The binder covers a patch of β-strands and adjoining loops on a bacterial cupin domain-containing protein, where several valines lie among polar and charged side chains. The binder is a 116-residue nanobody, numbered sequentially along its chain. All structures and binding effects here, however plausible, are computed predictions and have not been measured.

Target: MLERIDTPRTDKPWGYELLIAKTEVYVGKVLHVTAGQTLSLQYHERKDETIYLHHGEAVMVYHDDNGKPGECAMKPGDSFHIPPHSVHRLVAVGDCDFFEVSTPQLDDVVRLQDQYGRQGTVAP

Starting design: EVQLVESGGGQVETGGSLRLSCQASGSLEDVLLVAWFRQRPGKEREFVATILSLSGEITYGSSVKGRFTISRDNAKSTVYLQMNSLKPEDTAVYYCYAQGDLGSSWGQGTQVTVSS

Predicted starting complex, target first:
């Protein structure tokens, strides 16, 4: 049966996110990140996700298969698949809109570095 | 915390060129990226150009691509913006910007005025 659903907004230190889909098998979010903000350096134990840049200019910071630091510019239309245990960080150069699609583990985050004082926690 | 100071602004005729400099107080190798933004009269700040520190990858805003060139000299801790084929629409305060792991820094800005 077709169902109208709410799209809850959660404010974050770097902007906000909209939860646009949540089922037992997938989650979809919009992340709005204001210019100059840097998200946590983090990984997930079980969550498997893809991040897509819809608008803005951004950088994906990551660790490669050998744990070596890397960085990649993101322009609108770019996507990155982020499997479990893959260390990553999004950096907004301009105001950005990202779309995230993932498996449903919403509390699954391990923060290694956070400019907002949340490292080692799952706090929003 | 990196402190940034811009210089090289001034007045130039349409079609002219200017080179902006941005001196950093510390090593630019310690930041993720350096960039230029500008604020035109009555407008919000807008992205102009960036260089990523590790890869050296460069990105330009669409309005300046092909006319402006960003570069850096790590030995001098300096970032440059070469602005060619200037238009009156390029009149703005230009800001140097650096993004580190734990925060960002802005310069105070340098005025560029392009006369008709």
């Amino acid at each position: 049966m077709l169902e109208r659903i709410d799209t809850p907004r959660t404010d974050k230190p770097w902007g906000y996110e909209l939860l646009i889909a949540k089922t037992e098998v997938y989650v979809g979010k919009v992340l709005h990140v204001t210019a100059g903000q840097t998200l946590s350096l983090q990984y997930h134990e079980r969550k498997d996700e893809t991040i897509y840049l819809h608008h803005g200019e951004a950088v994906m910071v990551y660790h490669d298969d050998n744990g070596k630091p890397g960085e990649c510019a993101m322009k609108p239309g770019d996507s990155f698949h982020i499997p479990p245990h893959s260390v990553h960080r999004l950096v907004a150069v301009g105001d950005c809109d990202f779309f995230e699609v993932s498996t449903p583990q919403l509390d699954d985050v391990v923060r290694l570095q956070d400019q907002y004082g949340r490292q080692g926690t799952v706090a929003p | 915390e990196v402190q940034l100071v811009e210089s090289g602004g001034g007045q130039v005729e349409t079609g002219g060129s200017l080179r902006l400099s941005c001196q950093a107080s510390g090593s630019l190798e310690d930041v993720l990226l350096v960039a230029w933004f500008r604020q035109r009269p009555g407008k919000e700040r807008e992205f102009v150009a960036t260089i990523l520190s590790l890869s050296g990858e460069i990105t330009y805003g669409s309005s300046v691509k092909g006319r402006f060139t960003i570069s850096r000299d790590n030995a001098k801790s300096t970032v440059y913006l070469q602005m060619n084929s200037l238009k009156p629409e390029d009149t703005a305060v230009y800001y140097c910007y650096a993004q580190g792991d734990l925060g960002s820094s802005w310069g105070q800005g340098t005025q560029v005025t392009v006369s008709s």

At the start, the nanobody's CDR2 lies along the target's Glu71 and Ala73, CDR1 reaches Val61, and framework Phe37 and Phe47 cover the target's Val93. CDR3 meets the target's Gly36, Thr38, Arg89 and Gln115. Every change below is in the binder, and each round is compared with the current lead, initially this design.

Round 1 brings Leu32Ile/Leu52Ile/Glu57Leu; predicted target binding is greatly diminished. In the lead, CDR1's Leu32 touches the target's Val61, while CDR2's Leu52 spans Val59, Glu71 and Ala73, and its Glu57 hydrogen-bonds to the target's Ala73 backbone. Leucine cannot make that side-chain bond, but the variant has no reliable docking, so the cause is uncertain.

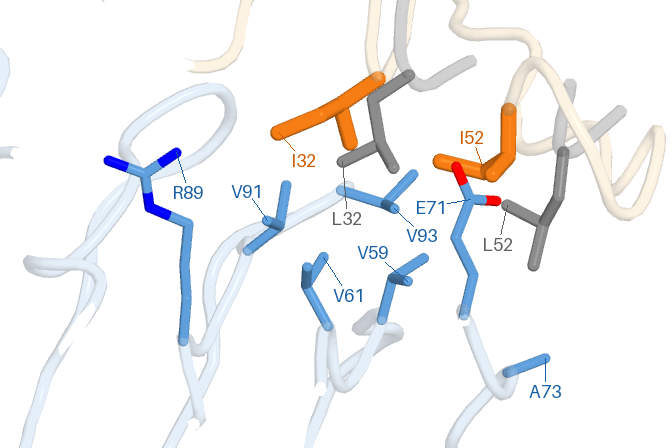
Leu52Ile and Leu32Ile near the target's Val59, Val61, Glu71 and Ala73, with old side chains gray, new ones orange and target residues blue. Only one of the repeated predictions is pictured each time, with dashes for its possible hydrogen bonds; the text goes by what most predictions agree on, which may be fewer bonds.

In round 2, modeling suggests that Leu33Tyr/Leu52Tyr/Asp101Glu, versus the current lead, loosens binding sharply. Leu33 in CDR1 only grazes the target's Val59 and Val93, and Asp101 in CDR3 forms a salt bridge with its Arg89. The tyrosines may crowd the valines, though no dependable complex emerges to show it.

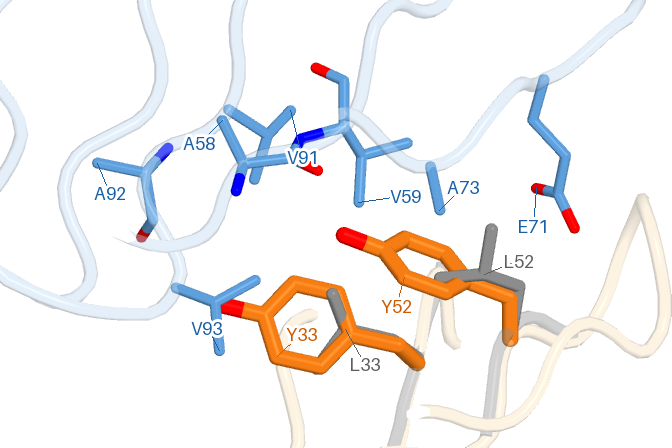
Leu52Tyr and Leu33Tyr, laid onto the earlier design's pose, near the target's Val59, Glu71 and Val93.

In round 3, the predicted effect of Ser55Gly on binding is strongly negative. Ser55 in CDR2 hydrogen-bonds to the target's Glu71 through both backbone and side chain. Glycine removes the hydroxyl and adds flexibility, either of which could explain why the variant cannot be placed with confidence.

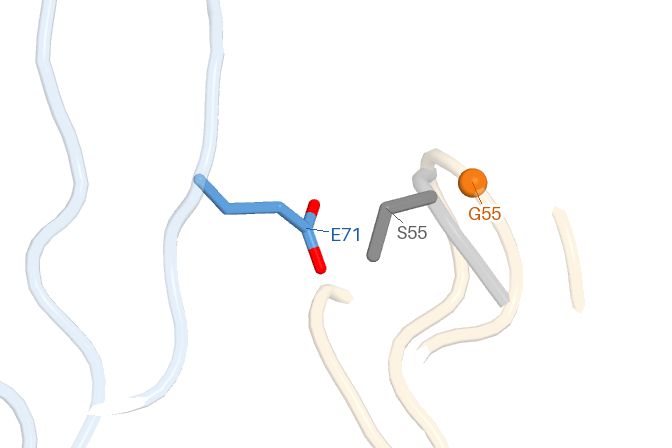
Ser55Gly beside the target's Glu71.

Following Leu52Ala/Ser53Asn/Ser104Tyr in round 4, the complex is predicted to be far less stable. Alanine would give up most of Leu52's nonpolar surface. Ser53 in CDR2 bonds to the target's Glu71 through its backbone, and Ser104 in CDR3 just brushes Gly36. The variant's position is too uncertain to separate these effects.

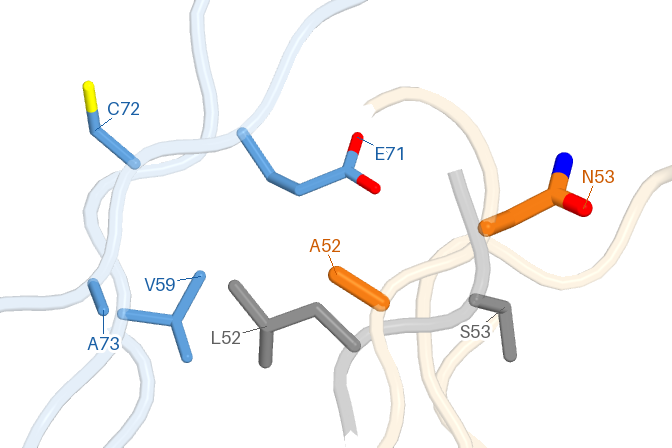
Leu52Ala and Ser53Asn near the target's Val59, Glu71 and Ala73.

Round 5 tries Leu52Ile/Asp101Gly/Ser104Pro; expected binding is much diminished, again without a trustworthy arrangement. Glycine cannot keep the salt bridge to the target's Arg89, and proline constrains CDR3. Every replacement of Leu52 so far has fared badly, but always alongside other changes.

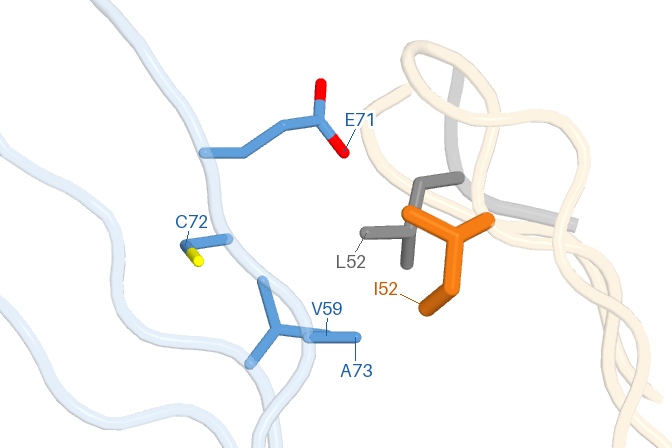
Leu52Ile near the target's Val59, Glu71 and Ala73.

In round 6, the modeled complex suggests that Leu33Phe/Ser53Gly/Ser55Thr tightens binding, and this becomes the current lead. Phe33 rests against the target's Val93, which leucine hardly reached. Gly53 loses the backbone bond to the target's Glu71, while Thr55 keeps its own and adds close contact, though its side-chain bond is not seen here. The binder's Leu32 also gains the target's Val59 and Glu71, and Leu52 gains Cys72, suggesting a snugger fit overall.

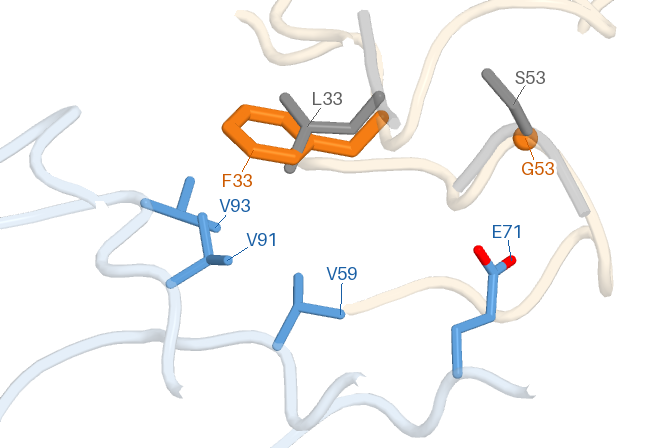
Leu33Phe and Ser53Gly near the target's Val59, Glu71, Val91 and Val93.

In round 7, the computed effect of Val31Phe/Thr50Val/Leu102Tyr on binding is positive, and all three are carried forward. Val50 in CDR2 swaps threonine's hydroxyl for a methyl and closes on the target's Val93, a sensible nonpolar match. Tyr102 in CDR3 meets the target's Arg118, where leucine had no lasting partner. Position 31 in CDR1 makes no consistent contact either way, and no single change can be credited.

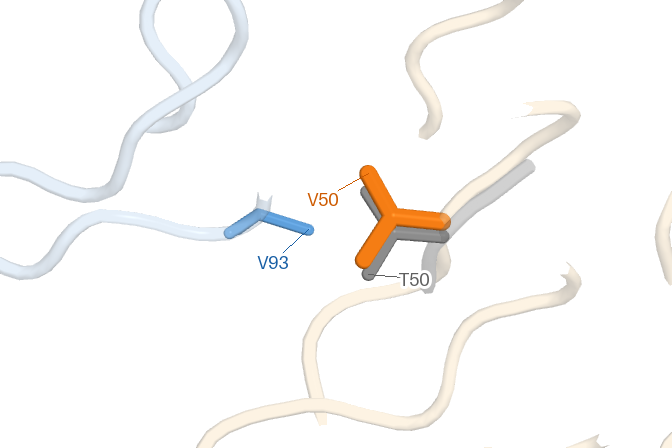
Thr50Val beside the target's Val93.

Following Glu57Ser/Asp101Ile/Tyr102Lys in round 8, the modeled complex is much less stable. The short Ser57 loses the bond to the target's Ala73 backbone and scarcely reaches that residue. Asp101, which in this lead lies against the target's Tyr116, and Tyr102 both lose their contacts when replaced, and Leu52 leaves the target's Cys72. Both CDR2 and CDR3 may therefore contribute to the loss.

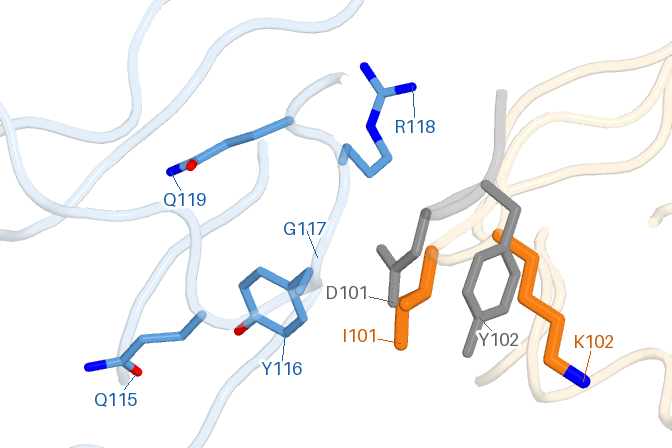
Asp101Ile and Tyr102Lys near the target's Tyr116 and Arg118.

Round 9 introduces Glu57Asn; predicted binding is greatly diminished. Asn57 loses both the hydrogen bond and the close contact with the target's Ala73, and only skims Glu71. Small gains elsewhere, including Phe33 against the target's Val91, do not compensate. Since asparagine can also hydrogen-bond, glutamate's reach or charge probably matters.

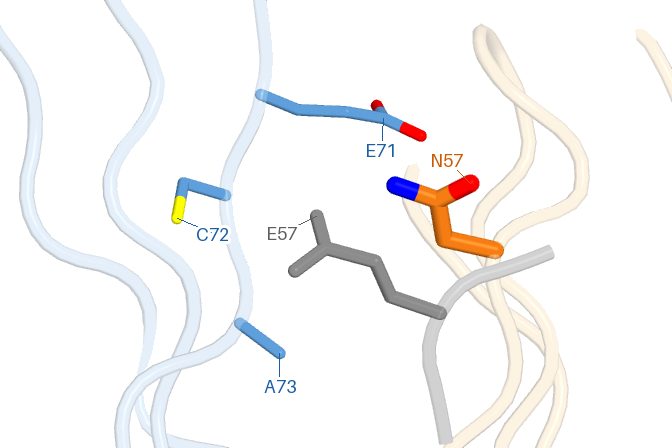
Glu57Asn near the target's Glu71, Cys72 and Ala73.

In round 10, modeling suggests that Thr55Ile loosens binding substantially. In the current lead, Thr55 bonds to the target's Glu71 through both backbone and side chain. Isoleucine stays in contact but makes neither bond. Together with Ser55Gly, this points to a need for a small side chain bearing a hydroxyl.

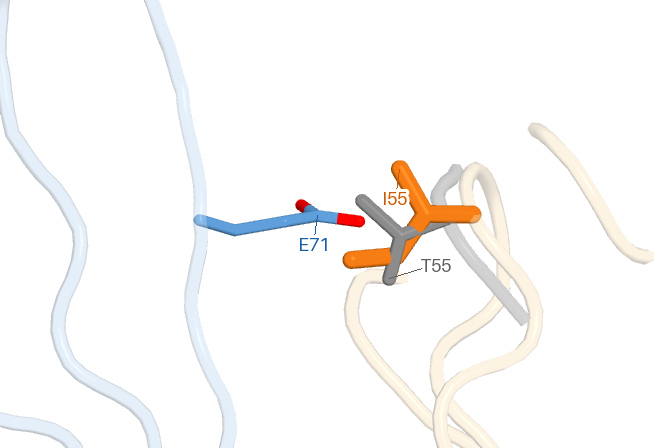
Thr55Ile beside the target's Glu71.

In round 11, the predicted effect of Thr59Ile on binding is positive, making this the current lead. At this CDR2 position, threonine only brushes the target's Glu57, Ala73 and Lys75, whereas isoleucine settles against the first two. Its larger hydrocarbon surface probably fills spare room, outweighing the lost contact between the binder's Phe37 and the target's Gly94.

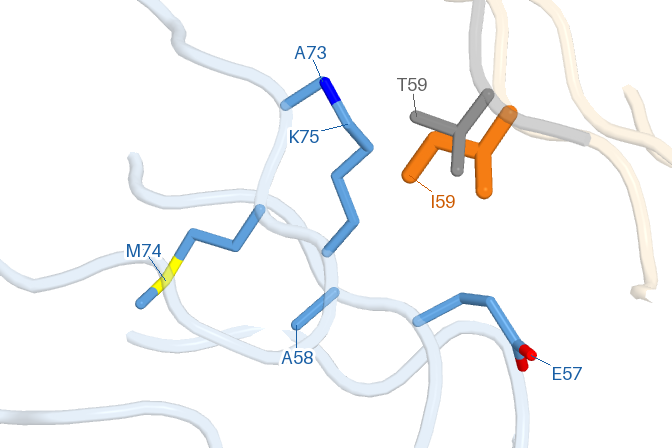
Thr59Ile near the target's Glu57, Ala73 and Lys75.

Following Leu32Phe/Gly53Arg/Thr55Glu in round 12, the complex is expected to be far less stable, even though Arg53 forms a salt bridge with the target's Glu71. Glu55 loses all of threonine's contacts, plausibly repelled by that same carboxylate. Phe32 keeps the target's Val61 and Glu71 but gives up Val59 and Val91, which Phe33 picks up.

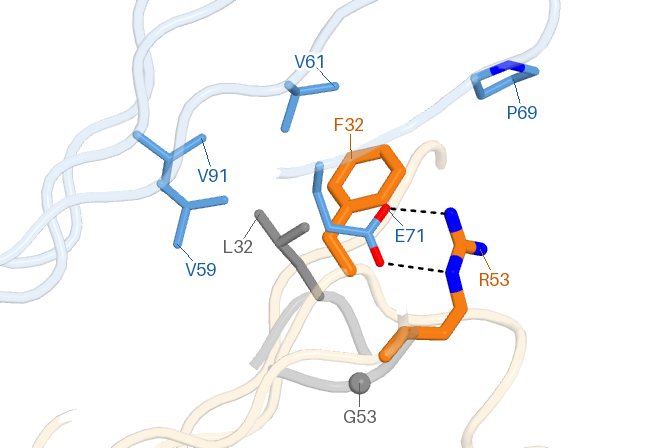
Leu32Phe and Gly53Arg near the target's Val59, Val61, Glu71 and Val91.

Round 13 tests Asp101Glu/Gly103Ser/Ser104His; computed binding is diminished. None of these CDR3 positions holds the target steadily in the current lead, and only Glu101 gains a partner, hydrogen-bonding to the target's Gln113. The binder's Gln99 loses its bond to the target's Gly36 backbone, so a shift in the loop may be responsible.

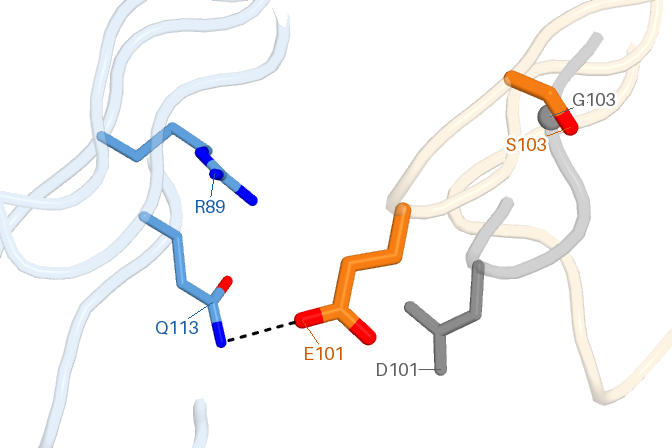
Asp101Glu and Gly103Ser near the target's Arg89 and Gln113.

In round 14, the modeled complex suggests that Phe33Leu, versus the current lead, loosens binding greatly. The restored leucine makes only glancing contact with the target's Val59, Val91 and Val93, and neighboring Leu32 loses Val59. This isolates one change from round 6 and suggests that the phenyl ring fills space that leucine cannot.

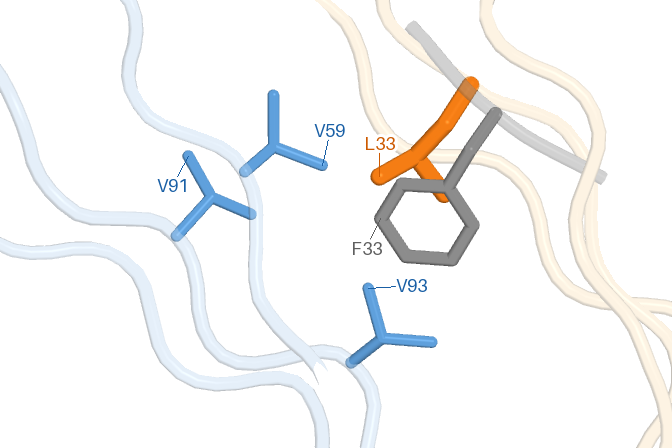
Phe33Leu near the target's Val59, Val91 and Val93.

In round 15, the predicted effect of Asp101Glu on binding is neutral, and the lead keeps aspartate. Neither side chain has a persistent target contact. The loss in round 13 therefore probably involves Gly103Ser or Ser104His, separately or in combination with the other changes.

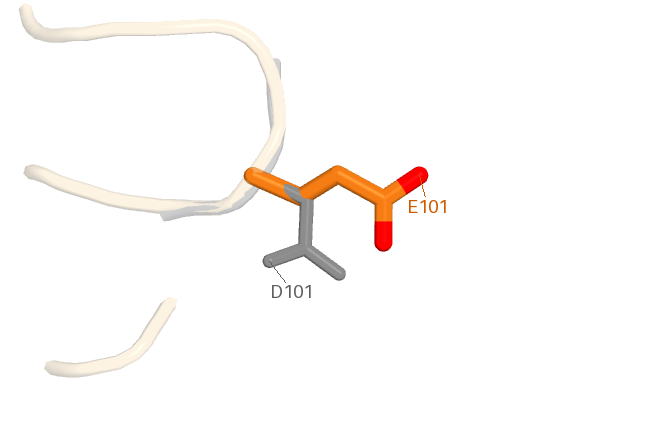
Asp101Glu, with no target residue close enough to be drawn.

Following Phe33Trp/Gly53Thr/Gln99Ser in round 16, the complex is predicted to be far less stable, with no reliable docking. Tryptophan may overfill the space by the target's Val93, and threonine restricts the backbone at position 53. Serine is probably too short for Gln99's bonds to the target's Gly36 and Thr38. These explanations cannot be told apart.

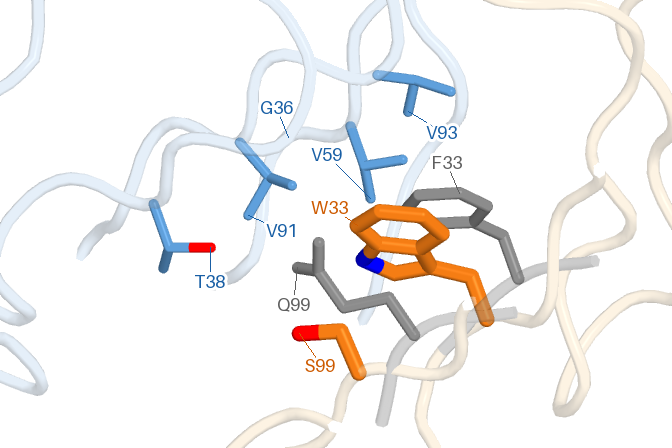
Phe33Trp and Gln99Ser near the target's Gly36, Thr38 and Val93.

The best design is the lead from round 11, carrying Val31Phe/Leu33Phe/Thr50Val/Ser53Gly/Ser55Thr/Thr59Ile/Leu102Tyr. Its interface is modeled with confidence, and it is predicted to bind far better than the start.

Final design: EVQLVESGGGQVETGGSLRLSCQASGSLEDFLFVAWFRQRPGKEREFVAVILGLTGEIIYGSSVKGRFTISRDNAKSTVYLQMNSLKPEDTAVYYCYAQGDYGSSWGQGTQVTVSS

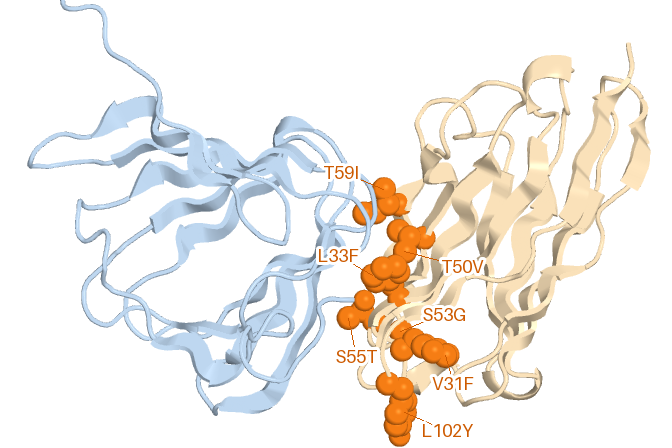
The whole final complex, with the target pale blue, the binder pale orange and side chains that differ from the start as orange spheres.

For this target, the predictions favor well-fitted nonpolar side chains beside a few precise hydrogen bonds. The binder's Phe33, Phe37, Phe47 and Val50 surround the target's Val93, while Leu32 and Leu52 cover the stretch around its Val59, Val61 and Ala73. The binder's Ile59 extends that cover to the target's Glu57. The polar anchors are binder Thr55 and the Leu54 backbone to target Glu71, binder Glu57 to the target's Ala73 backbone, and binder Gln99 to target Gly36 and Thr38.

Single changes give the firmest support for phenylalanine at binder position 33, a small hydroxyl side chain at 55, glutamate at 57 and isoleucine at 59. The predictions argue against removing the hydroxyl at 55, shortening 57 or returning 33 to leucine. Replacing Leu32, Leu52 or Gln99, or putting tyrosine or tryptophan at 33, also looks risky, though these were only tried in combination. Binder position 101 accepts either acidic residue in the best design, and a new salt bridge to the target's Glu71 is not expected to make up for losing the contacts around it.